Mutating a minibinder against a bacterial short-chain dehydrogenase

The target is a bacterial short-chain dehydrogenase, possibly one domain of the full protein. The site lies mostly near its C-terminus, across a helix, a strand and the adjoining loops.

Target sequence: MEVDVKGKVVLVTGGGSGLGEATARAFGRAGCAVAVVDVRASAAERVSKELAAENIESLPLQCDVSDADGVFETVAAVIERFGRIDVIVNNAAVDHTVSVDEMTIEQWDQVIAVNLRGPFLLTKAALPTMRQQQYGHIINIASTAATRAWANASAYHATKWGIVGFGRALGVEGRPDNIRVTTIIPGGMRTHFFDRFEAQGIPMPDMEKLQDPANVAETMLFAVRMPLQSALQEVIVTPLNETSWP

Starting binder, 69 residues: SVESVNVIVRPHEDPKSGKLDVTIRTDLFNIEFTAKDREHAKVVLEVFADQYGATLEIDDDGEFKLKPN

Predicted complex (target, then binder):
Amino acid sequence: MEVDVKGKVVLVTGGGSGLGEATARAFGRAGCAVAVVDVRASAAERVSKELAAENIESLPLQCDVSDADGVFETVAAVIERFGRIDVIVNNAAVDHTVSVDEMTIEQWDQVIAVNLRGPFLLTKAALPTMRQQQYGHIINIASTAATRAWANASAYHATKWGIVGFGRALGVEGRPDNIRVTTIIPGGMRTHFFDRFEAQGIPMPDMEKLQDPANVAETMLFAVRMPLQSALQEVIVTPLNETSWP
Amino acid sequence: SVESVNVIVRPHEDPKSGKLDVTIRTDLFNIEFTAKDREHAKVVLEVFADQYGATLEIDDDGEFKLKPN
């Protein structure tokens, strides 16, 4: 029997833009209450206001996912407001486009702290409540960087490969309490991710061949709707014309 | 809802595992995943069909087919 998402409480990190914003809308329109979490307070507030205009229950929260105290306070605020937490979408991410030789230790540490440690912190903060509920769903946003390789993104690759491994281990641990883990592996999306490429002299991709982040967001709904006994663990989502995937 | 959809199912690497590689190609995007067995693949395809406005059929050869509604 499919999981009915109506009335579920969804927390989305990086929810103020890009895939995170698309994800907040997709779950909200499906009848979920949405916590829109972003390091930028104004970005979270804009998305939450737009959801409210559609009569979607939401809560904007400013949080840097690398800040452990902030993460625990954020998850507590969601649980206080909505009485539960059902889905966490670990979408917040950063990158530095620079060779290993030129990357600073601080740049490396930041990418690890946001992209890998952040998902761990959010999961750790939510697990006690999800266990009490006997229901939870952790959705980790990886990347084709977890299956491919390219230069000047070593920390990003490490975290995206790492999040796949983290998700697999967590899925084993959560299974007895009906806590599922789905890792989404998207190809290129029409978002602001490529804006820095022009400034750095990196060739821009053909924007016409990038996929709409709304389609990736809908795949997360698809994953949550799976019957509990039929978990969808790892899903690759690519544009029609993806040439870097077979 | 999707306007076109096609599903391809192939044995995952080691056929003795019973695992299946499933590709769903649509007019909007492509999805790929590994199912643990045929029943798992069927359940995922049924939920996909419901969400995206399609119907899952099994032909006379036992192959999965998706048709837009």

The binder's third strand pairs with the target strand at I236 and T238, while its first helix lies against the target surface around F222, M226 and L232. All structures and binding effects here are computed, not measured. Each variant is built on the baseline, the best design so far, and compared with it.

1. What do L28A, F29Q and E46K do together? Binder loop residue L28 grazes target N215 and L240, strand residue F29 rests on target N215, and helix residue E46 has no steady partner. Result: A predicted gain, and all three enter the baseline. A28 makes a backbone hydrogen bond with target L240, Q29 stays on N215, and K46 brushes target E2. Binder N30 gains a hydrogen bond to the target P239 backbone and binder I31 meets target T219, though binder D50 loses its salt bridge to target R225. The smaller alanine may let the loop settle closer.

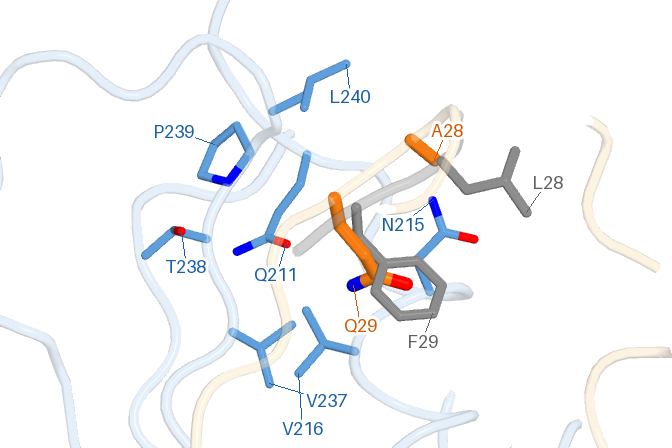
F29Q and L28A near target N215, P239 and L240, with old side chains gray, new ones orange and target residues blue. Dashes in these pictures mark polar contacts in a single prediction; the text goes by what most predictions agree on, which may be fewer bonds.

2. How does D27N fare with V43I, D50A and Q51I? Binder loop residue D27 skims target L240. On the helix, V43 touches target P227 and S230, D50 sits by target E2, and Q51 hydrogen-bonds to target E218, R225 and the F222 backbone. Result: Computed binding goes down sharply, and the binder cannot be placed reliably. Isoleucine cannot supply glutamine's side-chain hydrogen bonds, one plausible cause among the four mutations.

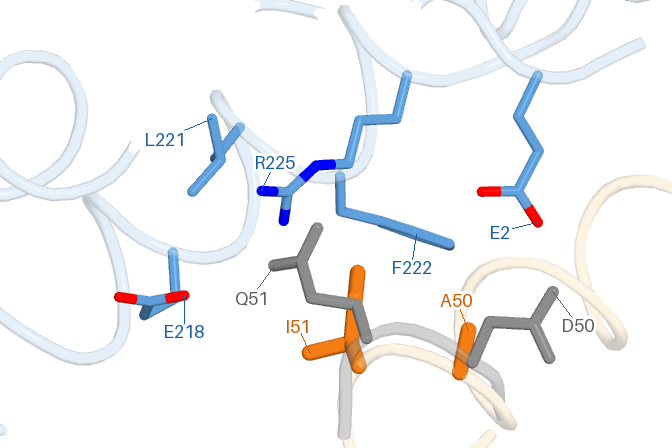
Q51I and D50A, overlaid on the baseline pose, near target E2, E218, F222 and R225.

3. What does V44F do alone? This binder helix valine lies against target F222, M226 and L232. Result: Predicted binding is about the same, so valine stays. F44 contacts target M226, S230 and L232, and binder F33 picks up F222, while binder H40 loses its hydrogen bond to target A231. The changes may cancel out.

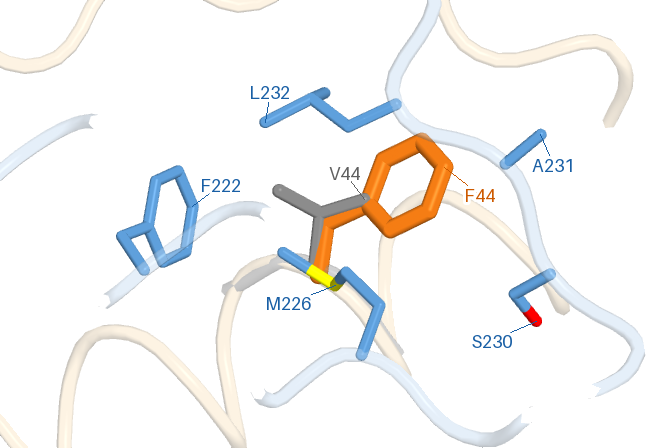
V44F among target F222, M226, S230 and L232.

4. What follows from Q29R, H40Y and F48L? Binder Q29 touches target N215. On the helix, H40 meets target S230 and hydrogen-bonds to the A231 backbone, and F48 leans on target F222. Result: A large predicted loss. No dependable pose emerges, so contacts cannot identify the mutation responsible.

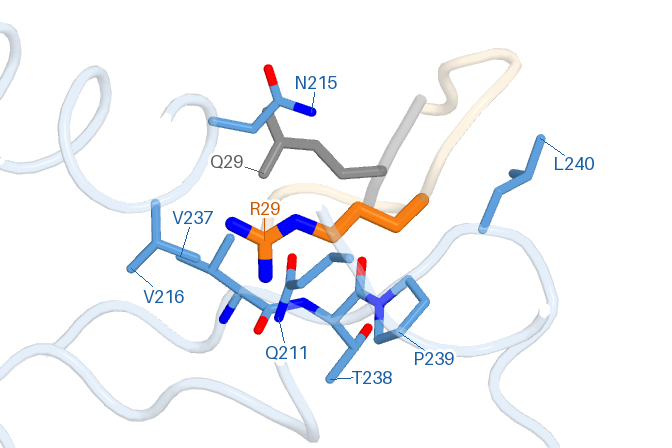
Q29R, overlaid on the baseline pose, near target Q211, N215 and V237.

5. What about D27Y, N30G and V44N? Binder D27 grazes target L240, strand residue N30 hydrogen-bonds to the backbone of target T238 and P239, and V44 covers the hydrophobic patch around target M226. Result: The variant is predicted to bind far worse, with no clear placement. Glycine may loosen the strand, and asparagine probably suits that oily patch poorly.

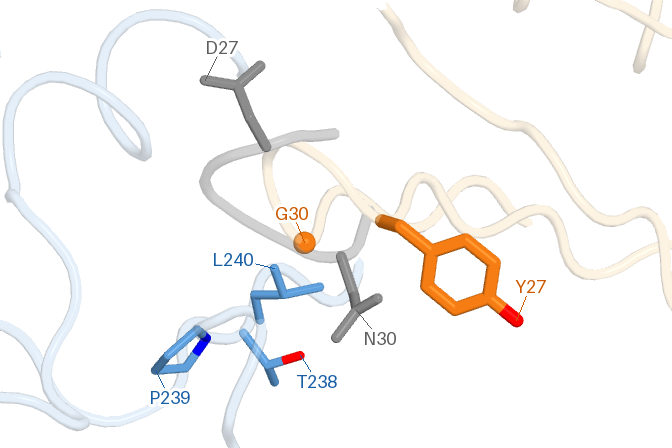
N30G and D27Y, overlaid on the baseline pose, beside target T238, P239 and L240.

6. How do D27L, E32N and K46T compare? Binder D27 and K46 lightly touch target L240 and E2 respectively, while E32 pairs its backbone with target I236. Result: Predicted binding is much weaker, and the pose is uncertain. Asparagine's low preference for strands could disturb the pairing, although its effect is not isolated.

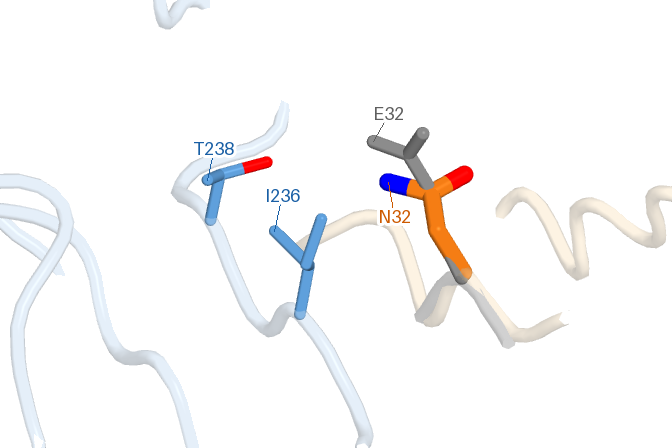
E32N, overlaid on the baseline pose, beside target I236 and T238.

7. What happens with R25Y, I31V and V44A? R25, on the binder's second strand, brushes target L240, I31 rests on target T219, and V44 meets target F222, M226 and L232. Result: Computed binding falls steeply, leaving no trustworthy pose. Shortening two hydrophobic side chains at once may leave the interface underfilled.

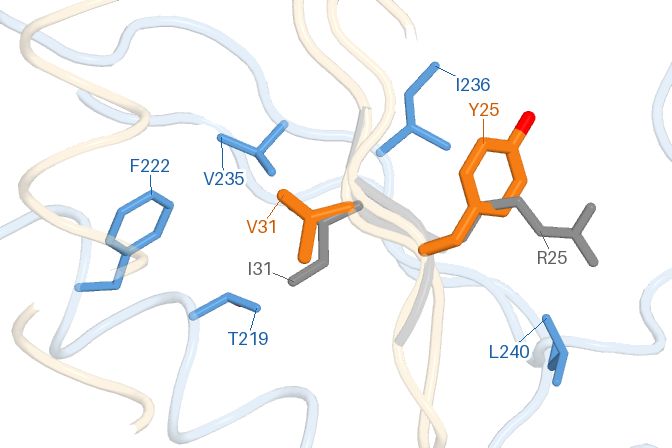
I31V and R25Y, overlaid on the baseline pose, near target T219, F222 and L240.

8. What does F33I do alone? This binder strand phenylalanine touches target L232. Result: The modelled interface improves, and F33I joins the baseline. I33 reaches target F222 and V235 as well as L232, and binder E32 now lies against target I236. Branched, strand-favoring isoleucine seems to fit this hydrophobic surface better than a flat ring.

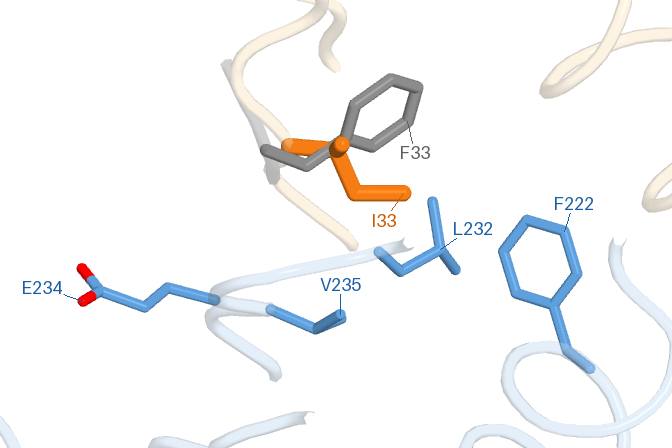
F33I among target F222, L232 and V235.

9. What comes of R25L, F48D and Q51V? Binder R25 now rests on target L240, F48 contacts target F222, and Q51 hydrogen-bonds to target E218, F222 and R225. Result: There is a large predicted loss, and no reliable placement. A charge beside the F222 ring and the removal of glutamine's hydrogen bonds are both plausible causes.

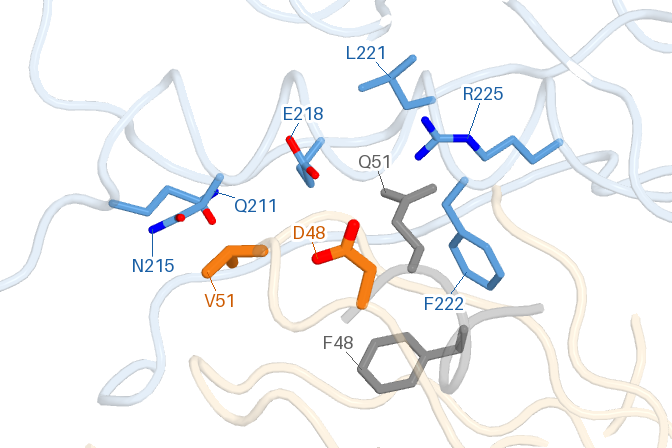
Q51V and F48D, overlaid on the baseline pose, near target E218, F222 and R225.

10. How does V44F behave alongside I33? In this baseline, binder V44 contacts target F222. Result: Predicted binding is weaker, so valine stays. F44 touches target M226 and L232 as well as F222, so the broader contact does not explain the loss. The ring might crowd binder I33, which uses the same patch.

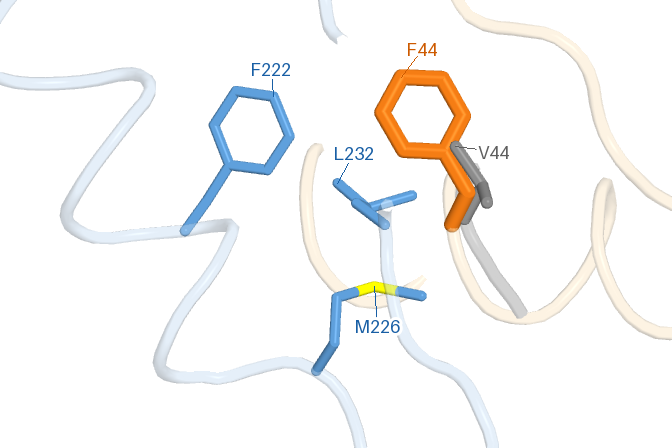
V44F beside target F222, M226 and L232.

11. What does E32L change? Binder E32 lies against target I236 and pairs with its backbone. Result: Computed binding holds roughly level, and the baseline stands. L32 keeps those contacts and adds target W245, while binder N30 gains a hydrogen bond to target T238. The glutamate's charge appears dispensable here.

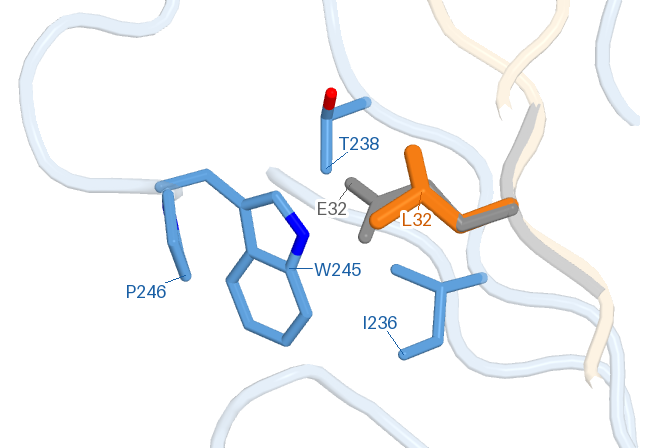
E32L near target I236, T238 and W245.

12. What if A28L restores the original leucine? Binder A28 now only grazes target N215 and L240. Result: The modelled interface deteriorates greatly. L28 presses on target N215, the binder shifts, and its N30 loses the hydrogen bond to the target P239 backbone. This single reversal suggests that a small residue here helps the neighboring strand seat itself.

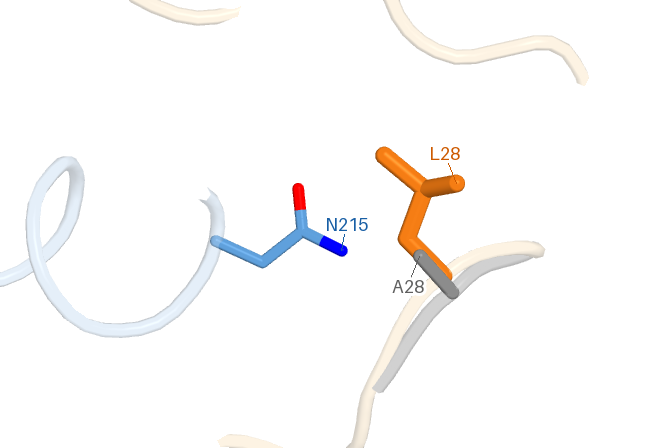
A28L beside target N215.

13. What does H40Q do alone? Binder H40 hydrogen-bonds to the backbone of target A231. Result: The variant is predicted to bind far worse. Q40 keeps that hydrogen bond, so the contacts leave the drop unexplained.

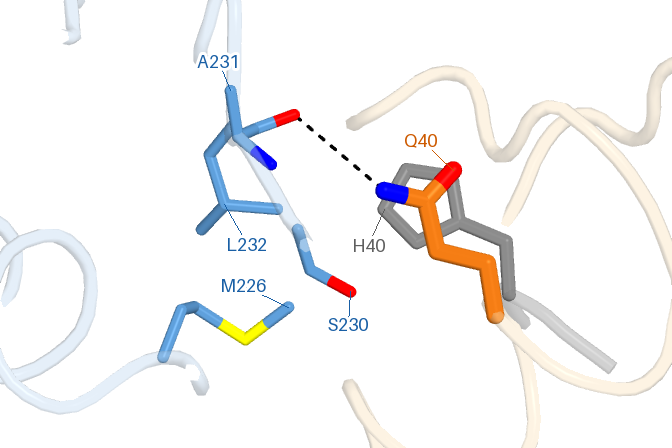
H40Q near target S230, A231 and L232.

14. How do S4N, Q29M, K46E and D50E fare? Binder loop residue S4 has no steady target contact, Q29 rests on target N215, and K46 and D50 lie by target E2. Result: Computed binding goes down. The new residues keep the same partners, but binder N30 trades its hydrogen bond to target P239 for one to T238. Extra negative charge near target E2 may contribute.

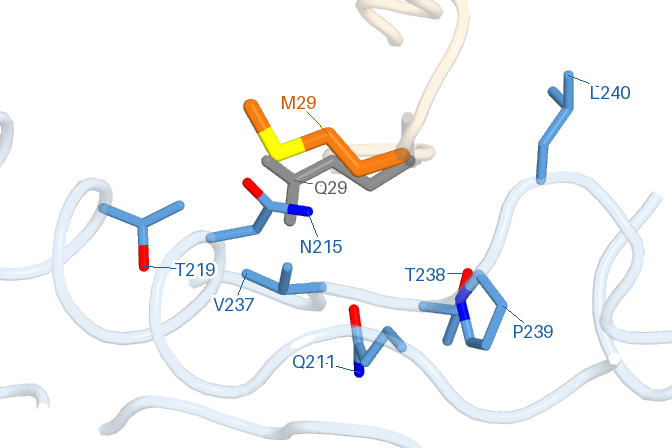
Q29M near target N215, T219 and V237.

15. What is the effect of D27Y, I31A and E32D? Binder D27 skims target L240, I31 contacts target T219, and E32 pairs with target I236. Result: Predicted binding is far weaker, with the pose unresolved. Alanine offers less packing and aspartate is a poor strand former, so either could undermine the pairing.

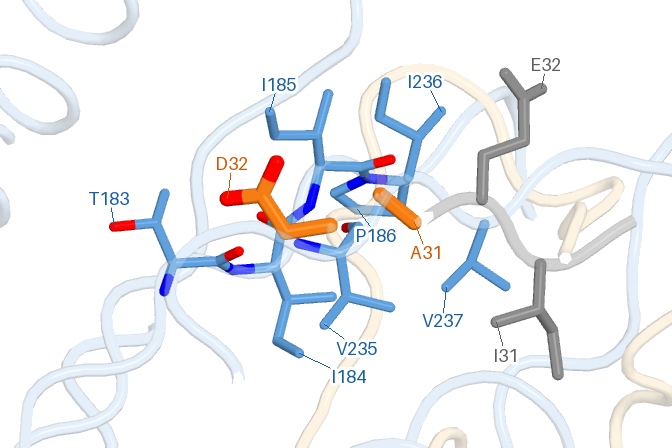
E32D and I31A, overlaid on the baseline pose, near target V235, I236 and V237.

16. What do E32V, H40Q, V44F and D50N do together? Binder E32 pairs with target I236, H40 hydrogen-bonds to target A231, V44 touches target F222, and D50 sits against the like-charged target E2. Result: A predicted gain, and all four are kept. V32 retains the backbone pairing, Q40 only brushes target S230 and A231, F44 covers target M226, S230 and L232, and N50 hydrogen-bonds to target E2. Relief of charge repulsion and valine's strand preference may help, but no single mutation can take the credit. Neither H40Q nor V44F helps alone, so their effects may depend on their neighbors.

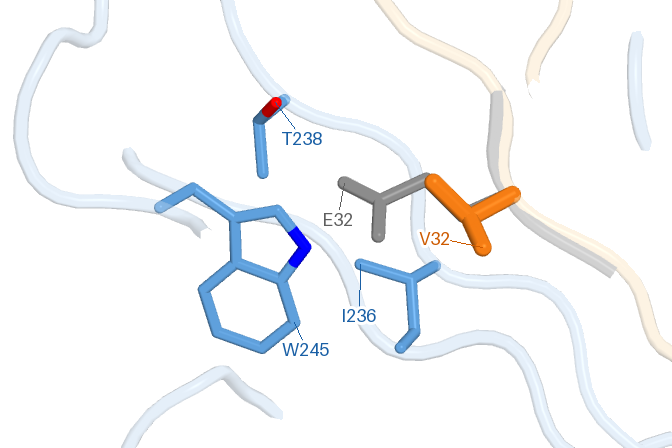
E32V near target I236, T238 and W245.

Variant 16 is the best design overall, with a confidently modelled interface, and is predicted to bind far better than the start. It carries L28A, F29Q, E32V, F33I, H40Q, V44F, E46K and D50N.

Final sequence: SVESVNVIVRPHEDPKSGKLDVTIRTDAQNIVITAKDREQAKVFLKVFANQYGATLEIDDDGEFKLKPN

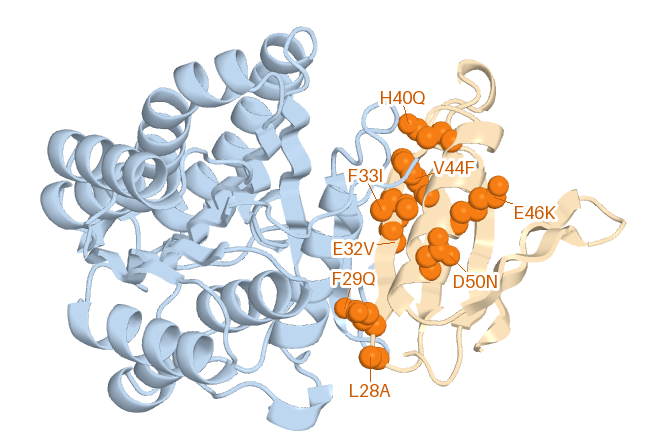
The final complex, with the target pale blue, the binder pale orange and side chains that differ from the start as orange spheres.

The predictions favor a binder strand whose positions 30 and 32 pair with the backbone of target T238 and I236. They favor small alanine at 28 and isoleucine at 33, against target F222, L232 and V235. Position 32 accepts glutamate, leucine or, in combination, valine, while Q29 and I31 cover target N215 and T219.

On the binder helix, the favored design sets hydrophobic V43, F44, V47 and F48 over target F222, M226, P227 and L232. Neutral amides serve the polar rim: N50 hydrogen-bonds to target E2, and Q51 to target E218 and R225.

The predictions disfavor leucine at binder position 28 and H40Q alone, and give no support to V44F alone. On the weaker evidence of combined mutations, they also argue against glycine at 30, a shorter side chain at 31, asparagine or aspartate at 32, polar residues at 44 or 48, added negative charge near target E2, and a hydrophobic replacement for Q51.